# Mutating a minibinder against a secretion system C-terminal sorting domain

The binder covered a patch of β-strands and neighbouring loops on its target, a secretion system C-terminal sorting domain-containing protein from the Bacteroidota/Chlorobiota group. Leucine and aromatic side chains lay on this surface alongside serine, arginine and lysine. The 77-residue minibinder met it with two helices and adjoining loops.

Target sequence: MWFYRLKQIDLDGSVHFTEGVQVDMLAGVSEKPLPKEFALDQNYPNPFNPSTKIEYAVPKESRVRLEVYNLLGQRIATLVDEVKSAGYYTASFDAVGLSSGLYFYRMNAGEVSFLKKMMLVK

Starting binder: SDENNLSYLFIRALKAIGVLGKKMGISEEEILRILAEISDEIFEKYPDLSDFDVSEEEAREFLEDIAELAEEKLRRR

Modelled complex:
């Protein structure tokens, strides 16, 4: 039985297997397959006060820049600006001292970029 | 950083509209309200501003959509 669990892990790719790794490693450190593409998730919680988390995916070693902008298009934070290996990541944003309202976060990585909006409600 | 990157164009557009509203004597509070309305309408039409390097024509259409909304909302001040 454990032998098939290990094979199911292999079938999902690296250390993450198809649905098998999600079954065997349901904990937060589950061995997900490496991402096949860049992705930027919606922040959670949203709306938020004063902190939120932004999950993103990196399919291959790349320089990742994750920036936060206000409604006037001004960059107010840089959450990530470094080389990341393939994997899934979480960035945190703390909006202490900022006004309630709409903000944007933009990810640049490799040849792609993403833009999503988030709402601060104090 | 690509000129055909919609996420970059959107951020630049927010800045430009804010500057224009200021020049028109519109209060910052009202400018922020207008920008929020424009943002909501743009995200409705372009729900995923992911970068796939759009054509020059698609980039122009995107900017024209934003400019149309800005003209309407700033003029109705």
């Amino acid at each position: 039985m454990w032998f098939y669990r290990l094979k199911q892990i292999d079938l999902d790719g690296s250390v993450h297997f198809t649905e098998g790794v999600q079954v065997d490693m349901l904990a937060g450190v589950s061995e997900k397959p490496l991402p096949k593409e860049f992705a930027l998730d919606q922040n959670y919680p949203n709306p938020f006060n004063p902190s939120t988390k932004i999950e993103y995916a990196v399919p291959k070693e790349s320089r990742v820049r994750l920036e936060v902008y206000n409604l006037l298009g001004q960059r107010i934070a840089t959450l990530v600006d470094e080389v990341k290996s393939a994997g899934y990541y979480t960035a945190s944003f703390d909006a202490v001292g900022l006004s309630s309202g709409l903000y944007f976060y933009r990810m640049n990585a490799g040849e792609v970029s993403f833009l999503k909006k988030m709402m601060l409600v104090k | 950083s690509d000129e055909n990157n919609l996420s970059y164009l959107f951020i630049r557009a927010l800045k430009a509209i804010g500057v224009l509203g200021k020049k028109m004597g519109i209060s910052e509070e009202e400018i922020l309200r207008i920008l929020a309305e424009i943002s909501d309408e743009i995200f409705e039409k372009y729900p995923d501003l992911s970068d796939f390097d759009v054509s020059e024509e698609e980039a122009r259409e995107f900017l024209e959509d934003i400019a149309e909304l800005a003209e309407e909302k700033l003029r109705r001040r």

The structures and all effects on binding were computed by a predictive model rather than measured. Each mutant was made from the current lead, the best binder up to that point, and compared with it.

## Leu35 to Pro and Phe43 to Asn

In the binder's second helix, Leu35 lay against target Leu71 and Leu72, while Phe43 covered target Phe104, Leu115, Lys116 and Lys117. Carrying Pro35 and Asn43, the binder was predicted to attach far less firmly.

The binder moved on the surface, Pro35 reached only Leu71, and Asn43 found no lasting partner. Proline tends to disrupt helices, and a small amide is a poor substitute for a ring on hydrophobic ground, so either mutation could have been responsible.

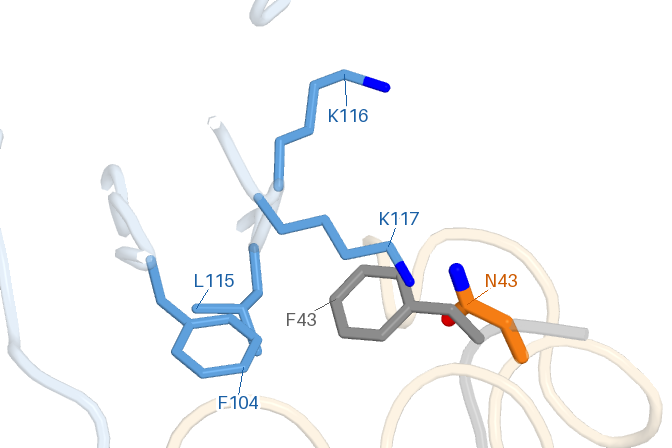
Phe43 to Asn beside target Phe104, Leu115, Lys116 and Lys117, with the old side chain gray, the new one orange and target residues blue. These views use one predicted model apiece and draw its polar contacts as dashes; the description keeps to bonds found in a majority of the models.

## Phe10 to Pro and Leu49 to Ile

Phe10, in the first helix, touched target Phe104 and Leu115, and the binder's loop residue Leu49 also met Leu115. Under these two mutations, the modelled affinity moved sharply downward.

The binder settled differently, and Pro10 no longer reached Phe104. Ile49 kept its contact and added a backbone hydrogen bond to Leu115. I suspect the proline, which removed a ring and probably strained the helix, but it was not tested alone.

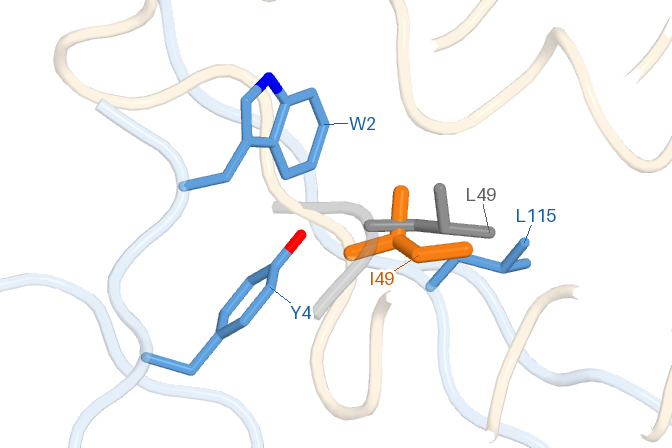
Leu49 to Ile, with target Trp2, Tyr4 and Leu115.

## Asn5 to Tyr

Asn5, in the loop before the first helix, hydrogen-bonded to target Ser113. With Tyr introduced, the predicted affinity rose, and this mutant became the current lead.

Tyr5 hydrogen-bonded to the backbone of target Glu111 and rested against both Glu111 and Ser113. That extra contact may have helped in this background, although it did not establish that the position needed a ring.

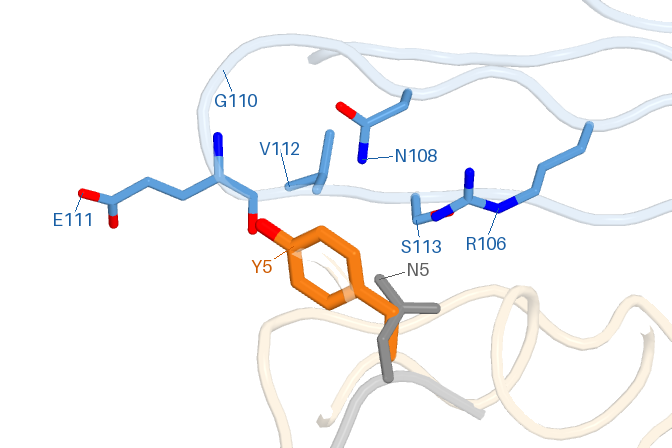
Asn5 to Tyr, with target residues including Glu111, Val112 and Ser113.

## Ile11 to Gln and Leu49 to Met

Ile11, in the first helix, contacted target Tyr69 and Gly73. Leu49 touched target Leu115 and, in the current lead, also formed a backbone hydrogen bond with it. Following the switch to Gln11 and Met49, the binder was expected to bind much less tightly.

The model could not place this mutant reliably. A polar amide may have suited the Tyr69 surface poorly, but a cost from the methionine could not be excluded.

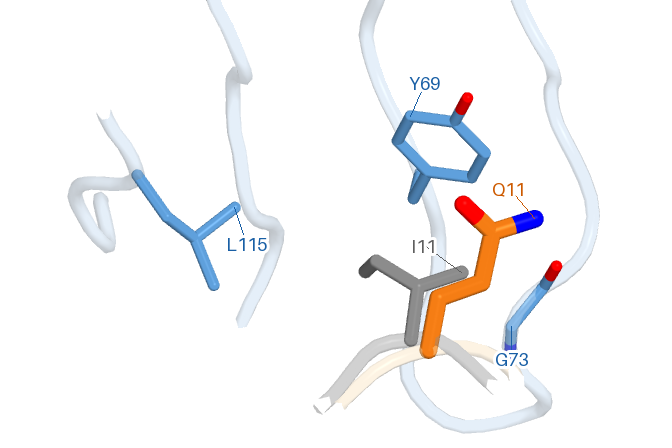
Ile11 to Gln, overlaid on the current lead's pose, with target Tyr69, Gly73 and Leu115.

## Ala36 to Glu

Ala36, in the second helix, touched target Leu71. Glutamate here was predicted to be about neutral for binding, and the current lead stayed.

Glu36 still met Leu71, although binder Leu14 lost contact with that residue. Presumably the glutamate's methylenes could stand in for the methyl group while its charge remained in solvent.

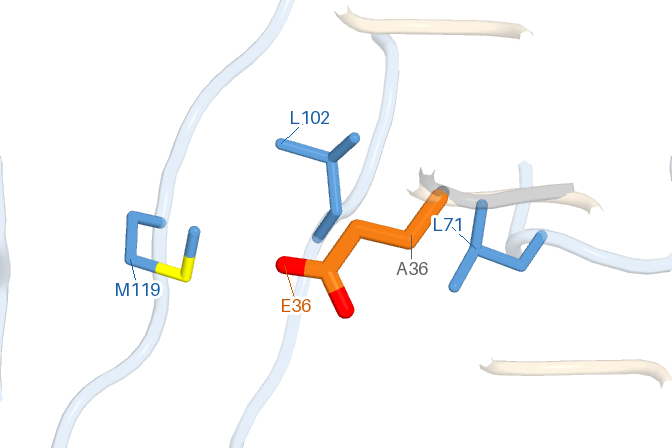
Ala36 to Glu, with target Leu71, Leu102 and Met119.

## Leu14 to Tyr

Leu14, in the first helix, sat among target Leu71, Gly73 and Phe104. Carrying Tyr instead, the binder was predicted to attach much less firmly.

No dependable binding arrangement emerged. My reading is that a space suited to leucine could not accommodate a longer, rigid ring with a polar tip.

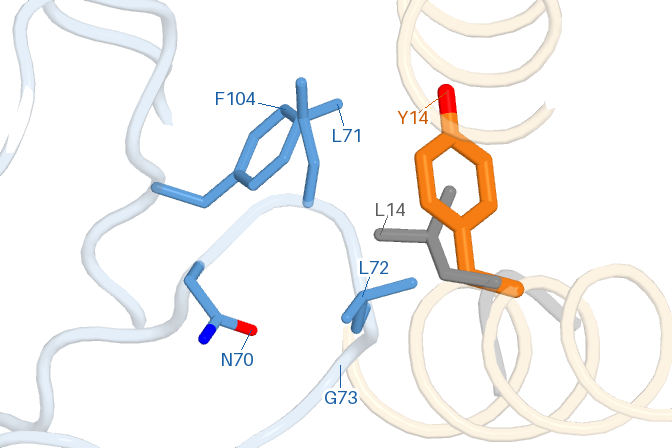
Leu14 to Tyr, overlaid on the current lead's pose, with target residues including Leu71, Gly73 and Phe104.

## Leu32 to Tyr and Asp48 to Val

Leu32, in the second helix, contacted target Leu72, while Asp48, in a binder loop, only grazed target Leu115 and Lys116. Under this pair, the computed affinity moved downward.

Tyr32 reached both Leu71 and Leu72, but binder Leu14 and Ala36 lost Leu71, and Val48 made no persistent contact. The ring may have crowded its neighbours, or removing a negative charge near Lys116 may have mattered.

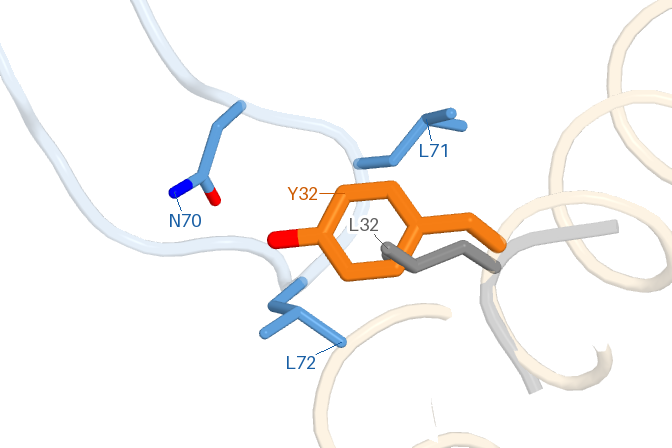
Leu32 to Tyr, with target Asn70, Leu71 and Leu72.

## Ser39 to Ala and Asp51 to Gly

Ser39, in the second helix, faced target Phe104, and loop residue Asp51 made a backbone hydrogen bond with target Ser113. With Ala39 and Gly51 introduced, the predicted affinity rose. Both were carried forward with Tyr5 as the current lead.

Both positions kept their contacts. Binder Leu32 gained target Leu71, while Leu49 lost its backbone bond to target Leu115. Alanine plausibly suited the helix and the aromatic neighbour better than serine, and glycine may have relaxed the loop, but their contributions were never separated.

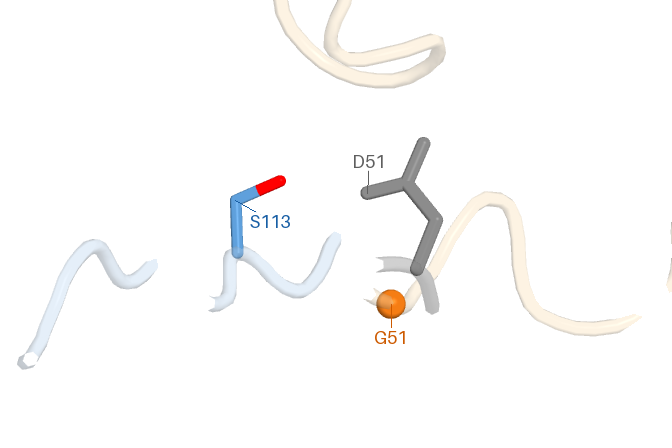
Asp51 to Gly, with target Ser113.

## Ala13 to Ser and Lys15 to Gln

In the first helix, Ala13 had no regular target partner, and Lys15 just brushed target Leu72 and Gly73. Following these mutations, the binder was expected to bind about as tightly as the current lead, which was retained.

Ser13 stayed out of the interface. Gln15 touched Gly73 and hydrogen-bonded to its backbone, and binder Leu14 also reached Gly73. Such a peripheral bond may merely have replaced one with water.

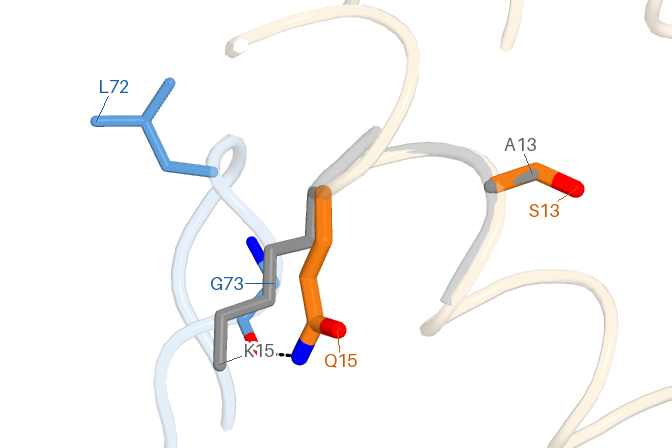
Lys15 to Gln and Ala13 to Ser, with target Leu72 and Gly73.

## Ser7 to Ala and Ala36 to Glu

Ser7, early in the first helix, hydrogen-bonded to target Arg106 and Ser113 and touched Arg106 and Leu115. Ala36 met target Leu71. Together, Ala7 and Glu36 were predicted to be detrimental to binding.

Ala7 remained against Arg106 and Leu115 without the hydrogen bonds, while Glu36 extended to target Leu102 as well. Since Glu36 had looked neutral in an earlier background, the missing hydroxyl was the likelier cause.

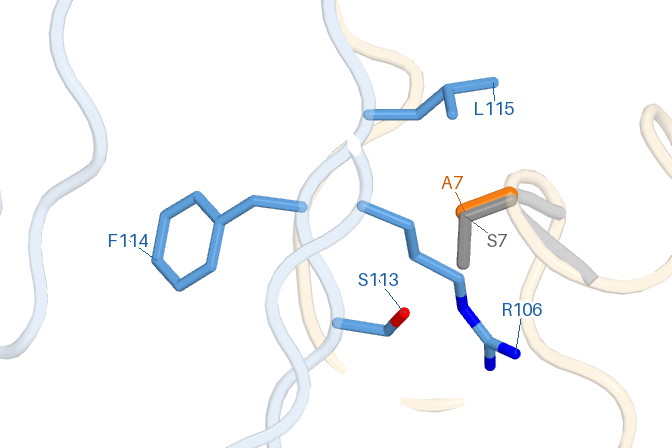
Ser7 to Ala, with target Arg106, Ser113, Phe114 and Leu115.

## Ser7 to Ala alone

This mutant removed only the Ser7 hydroxyl, the partner of target Arg106 and Ser113. Carrying Ala7, the binder was predicted to attach far less firmly.

Ala7 touched only Arg106, and binder Leu35 lost target Leu72. A new salt bridge from binder Asp48 to target Lys116 did not compensate. The hydroxyl probably satisfied polar groups sheltered within the interface. Why the loss exceeded that seen alongside Glu36 remained uncertain.

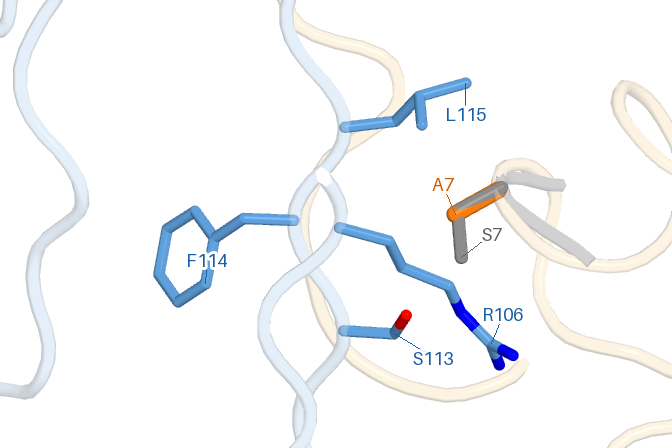
Ser7 to Ala as a single mutation, with target Arg106, Ser113, Phe114 and Leu115.

## Lys15 to Gln alone

Lys15 lay at the fringe of target Leu72 and Gly73. Under the mutation to Gln, the modelled affinity did not move appreciably, so the lysine stayed.

The hydrogen bond to the Gly73 backbone appeared again, and binder Leu14 exchanged target Leu71 for Gly73. The bond was reproducible but apparently worth little.

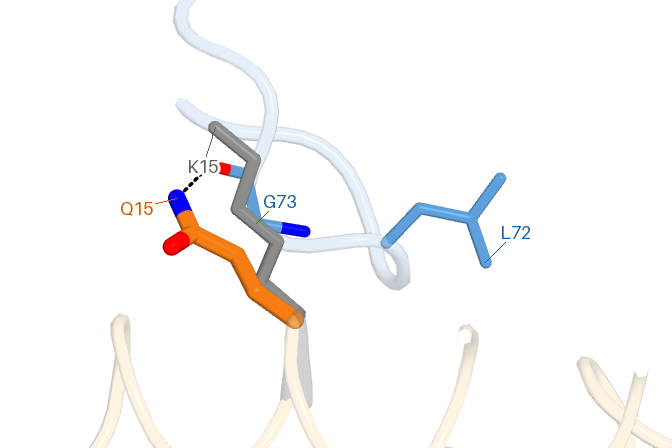
Lys15 to Gln, with target Leu72 and Gly73.

## Ser7 to Met and Ala36 to Met

Ser7 bonded to target Arg106 and Ser113, and Ala36 rested on target Leu71. With methionine introduced at both, the predicted affinity fell steeply.

The model found no convincing placement for the binder. Position 36 had accepted a larger residue before, so I suspect Met7, which lacked the hydroxyl and added bulk, though it was not isolated.

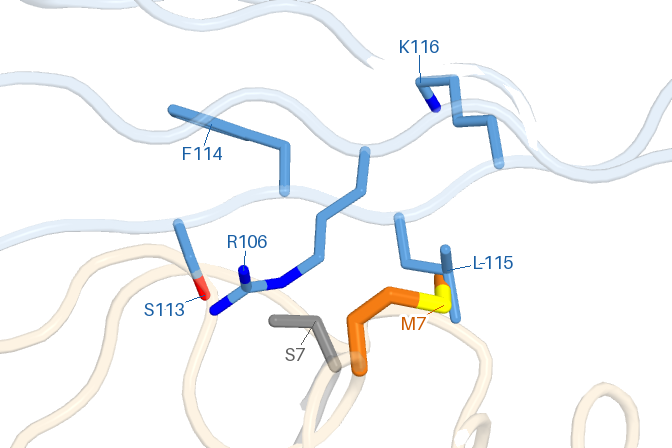
Ser7 to Met, overlaid on the current lead's pose, with target residues including Arg106, Ser113 and Leu115.

## Lys15 to Gln and Asp40 to Leu

Lys15 skimmed target Leu72 and Gly73, while Asp40, in the second helix, formed a salt bridge with target Lys117. Following both mutations, the binder was expected to bind about as tightly as before, and neither was kept.

Gln15 again bonded to the Gly73 backbone, and Leu40 lay against target Leu102 and Lys117. As Gln15 alone had appeared neutral, hydrophobic contact seemed a fair exchange for the salt bridge.

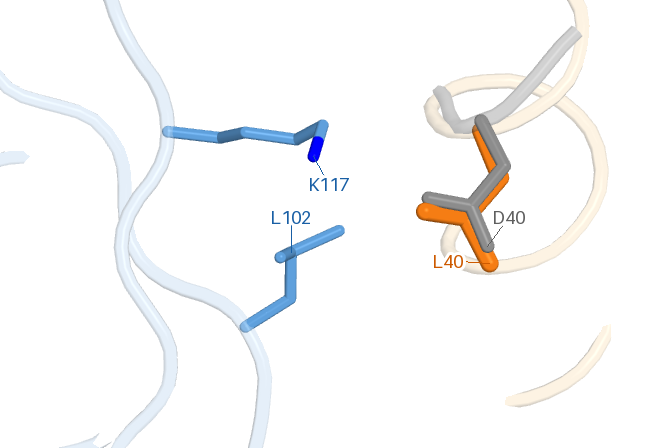
Asp40 to Leu, with target Leu102 and Lys117.

## Tyr5 to Ser

Tyr5 bonded to the backbone of target Glu111 and by now lay along Glu111, Val112 and Ser113. Serine was predicted to be roughly neutral relative to the current lead, which kept its tyrosine.

Ser5 hydrogen-bonded to Ser113. Binder Gly51 lost its backbone bond there, but binder Asp48 gained one to target Leu115, plus a salt bridge to Lys116. The ring was thus dispensable in this background, perhaps because other contacts compensated.

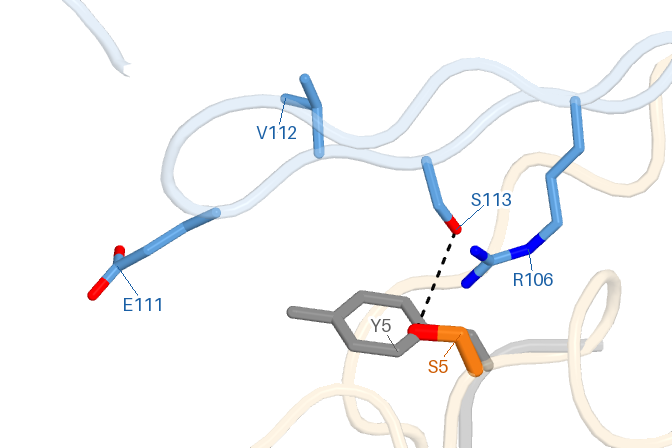
Tyr5 to Ser, with target Arg106, Glu111, Val112 and Ser113.

## Ser50 to Tyr

Ser50, in the loop after the second helix, touched target Phe114. Carrying Tyr here, the binder was predicted to attach less firmly.

Tyr50 still met Phe114, and several contacts formed elsewhere, while binder Leu35 lost target Leu72. These changes did not clearly explain the decline.

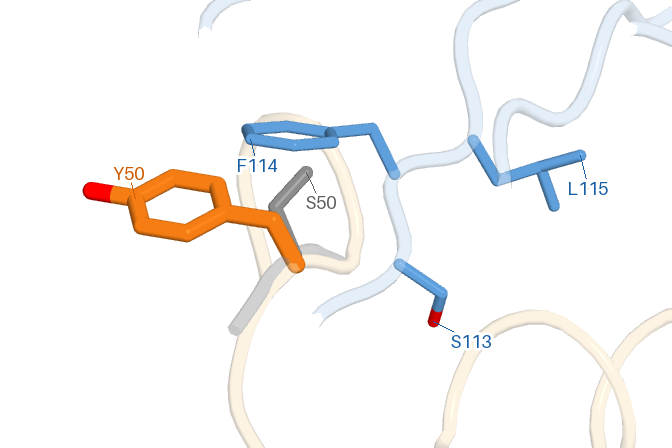
Ser50 to Tyr, with target Ser113, Phe114 and Leu115.

## Ser7 to Ala and Asp40 to Leu

Ser7 hydrogen-bonded to target Arg106 and Ser113, and Asp40 paired with target Lys117. Under Ala7 and Leu40, the computed affinity moved far downward.

The complex could not be modelled with confidence. Ala7 alone had produced a large predicted loss, and giving up the salt bridge too may have left the binder with too little polar guidance.

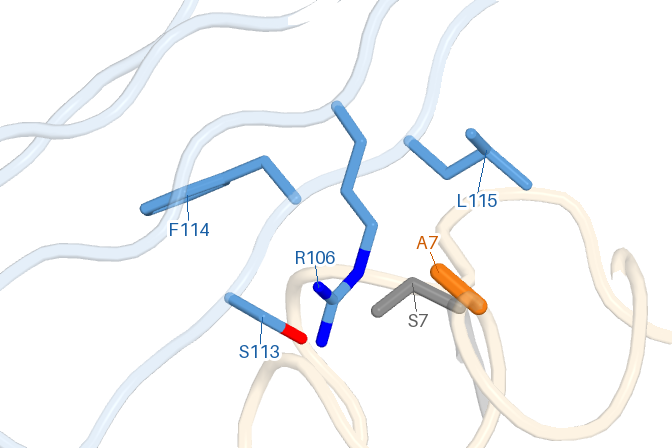
Ser7 to Ala from the mutant also carrying Leu40, overlaid on the current lead's pose, with target Arg106, Ser113, Phe114 and Leu115.

## Ala36 to Lys

Ala36 sat against target Leu71. With Lys introduced, the predicted affinity held about steady, and the current lead was unchanged.

Lys36 made only glancing contact with target Leu71, Leu102 and Met119. Tolerance of either charge suggested that long side chains here could escape into solvent.

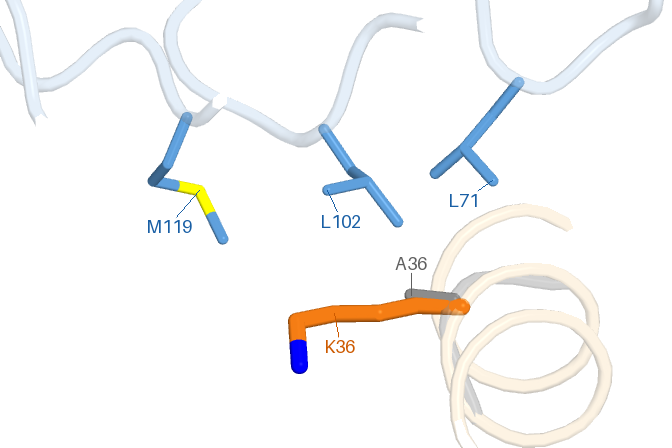
Ala36 to Lys, with target Leu71, Leu102 and Met119.

## Ser7 to Ala and Glu28 to Lys

Ser7 bonded to target Arg106 and Ser113, while Glu28, in the second helix, scarcely reached target Leu72. Following this pair of mutations, the binder was expected to bind far less tightly.

Lys28 remained just as marginal, Ala7 made no hydrogen bonds, and binder Leu35 lost Leu72. The result resembled Ala7 alone, so there was no need to invoke the charge reversal.

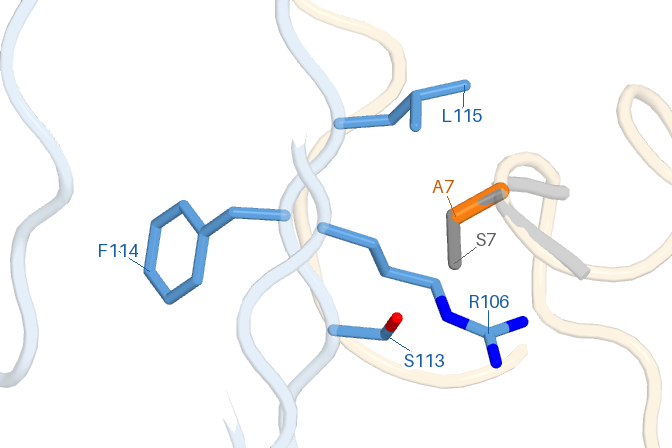
Ser7 to Ala from the mutant also carrying Lys28, with target Arg106, Ser113, Phe114 and Leu115.

## The resulting design and its interface

The best design carried Asn5 to Tyr, Ser39 to Ala and Asp51 to Gly. Its interface was modelled with confidence, and it was predicted to bind far better than the starting binder.

Final binder: SDENYLSYLFIRALKAIGVLGKKMGISEEEILRILAEIADEIFEKYPDLSGFDVSEEEAREFLEDIAELAEEKLRRR

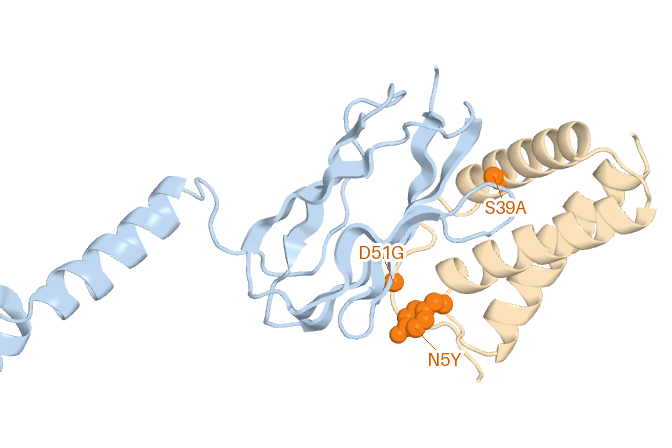
The whole final complex, with the target pale blue, the binder pale orange and side chains differing from the start as orange spheres.

The predictions favored hydrophobic coverage of the target's Phe104, Leu115, Tyr69 and Leu71–Leu72 loop, supplied by binder Phe10, Ile11, Leu14, Leu32, Leu35, Phe43 and Leu49, with a small Ala39 against Phe104. Fit seemed to matter as much as hydrophobicity: leucine was strongly preferred to tyrosine at position 14. Evidence for the other positions came from double mutants and was less direct.

The clearest polar preference was a small hydroxyl, binder Ser7, bonding to target Arg106 and Ser113. Nearby, tyrosine or serine served at binder position 5, and Gly51 maintained a backbone bond to Ser113. The periphery was more forgiving, accepting Lys or Gln at binder position 15, Ala, Glu or Lys at 36, and apparently Asp or Leu at 40.

Above all, the predictions favored keeping Ser7 and avoiding tyrosine at binder positions 14 and 50. More tentatively, they argued against prolines in the contacting helices, a bulky ring at 32, and polar replacements for Ile11 or Phe43.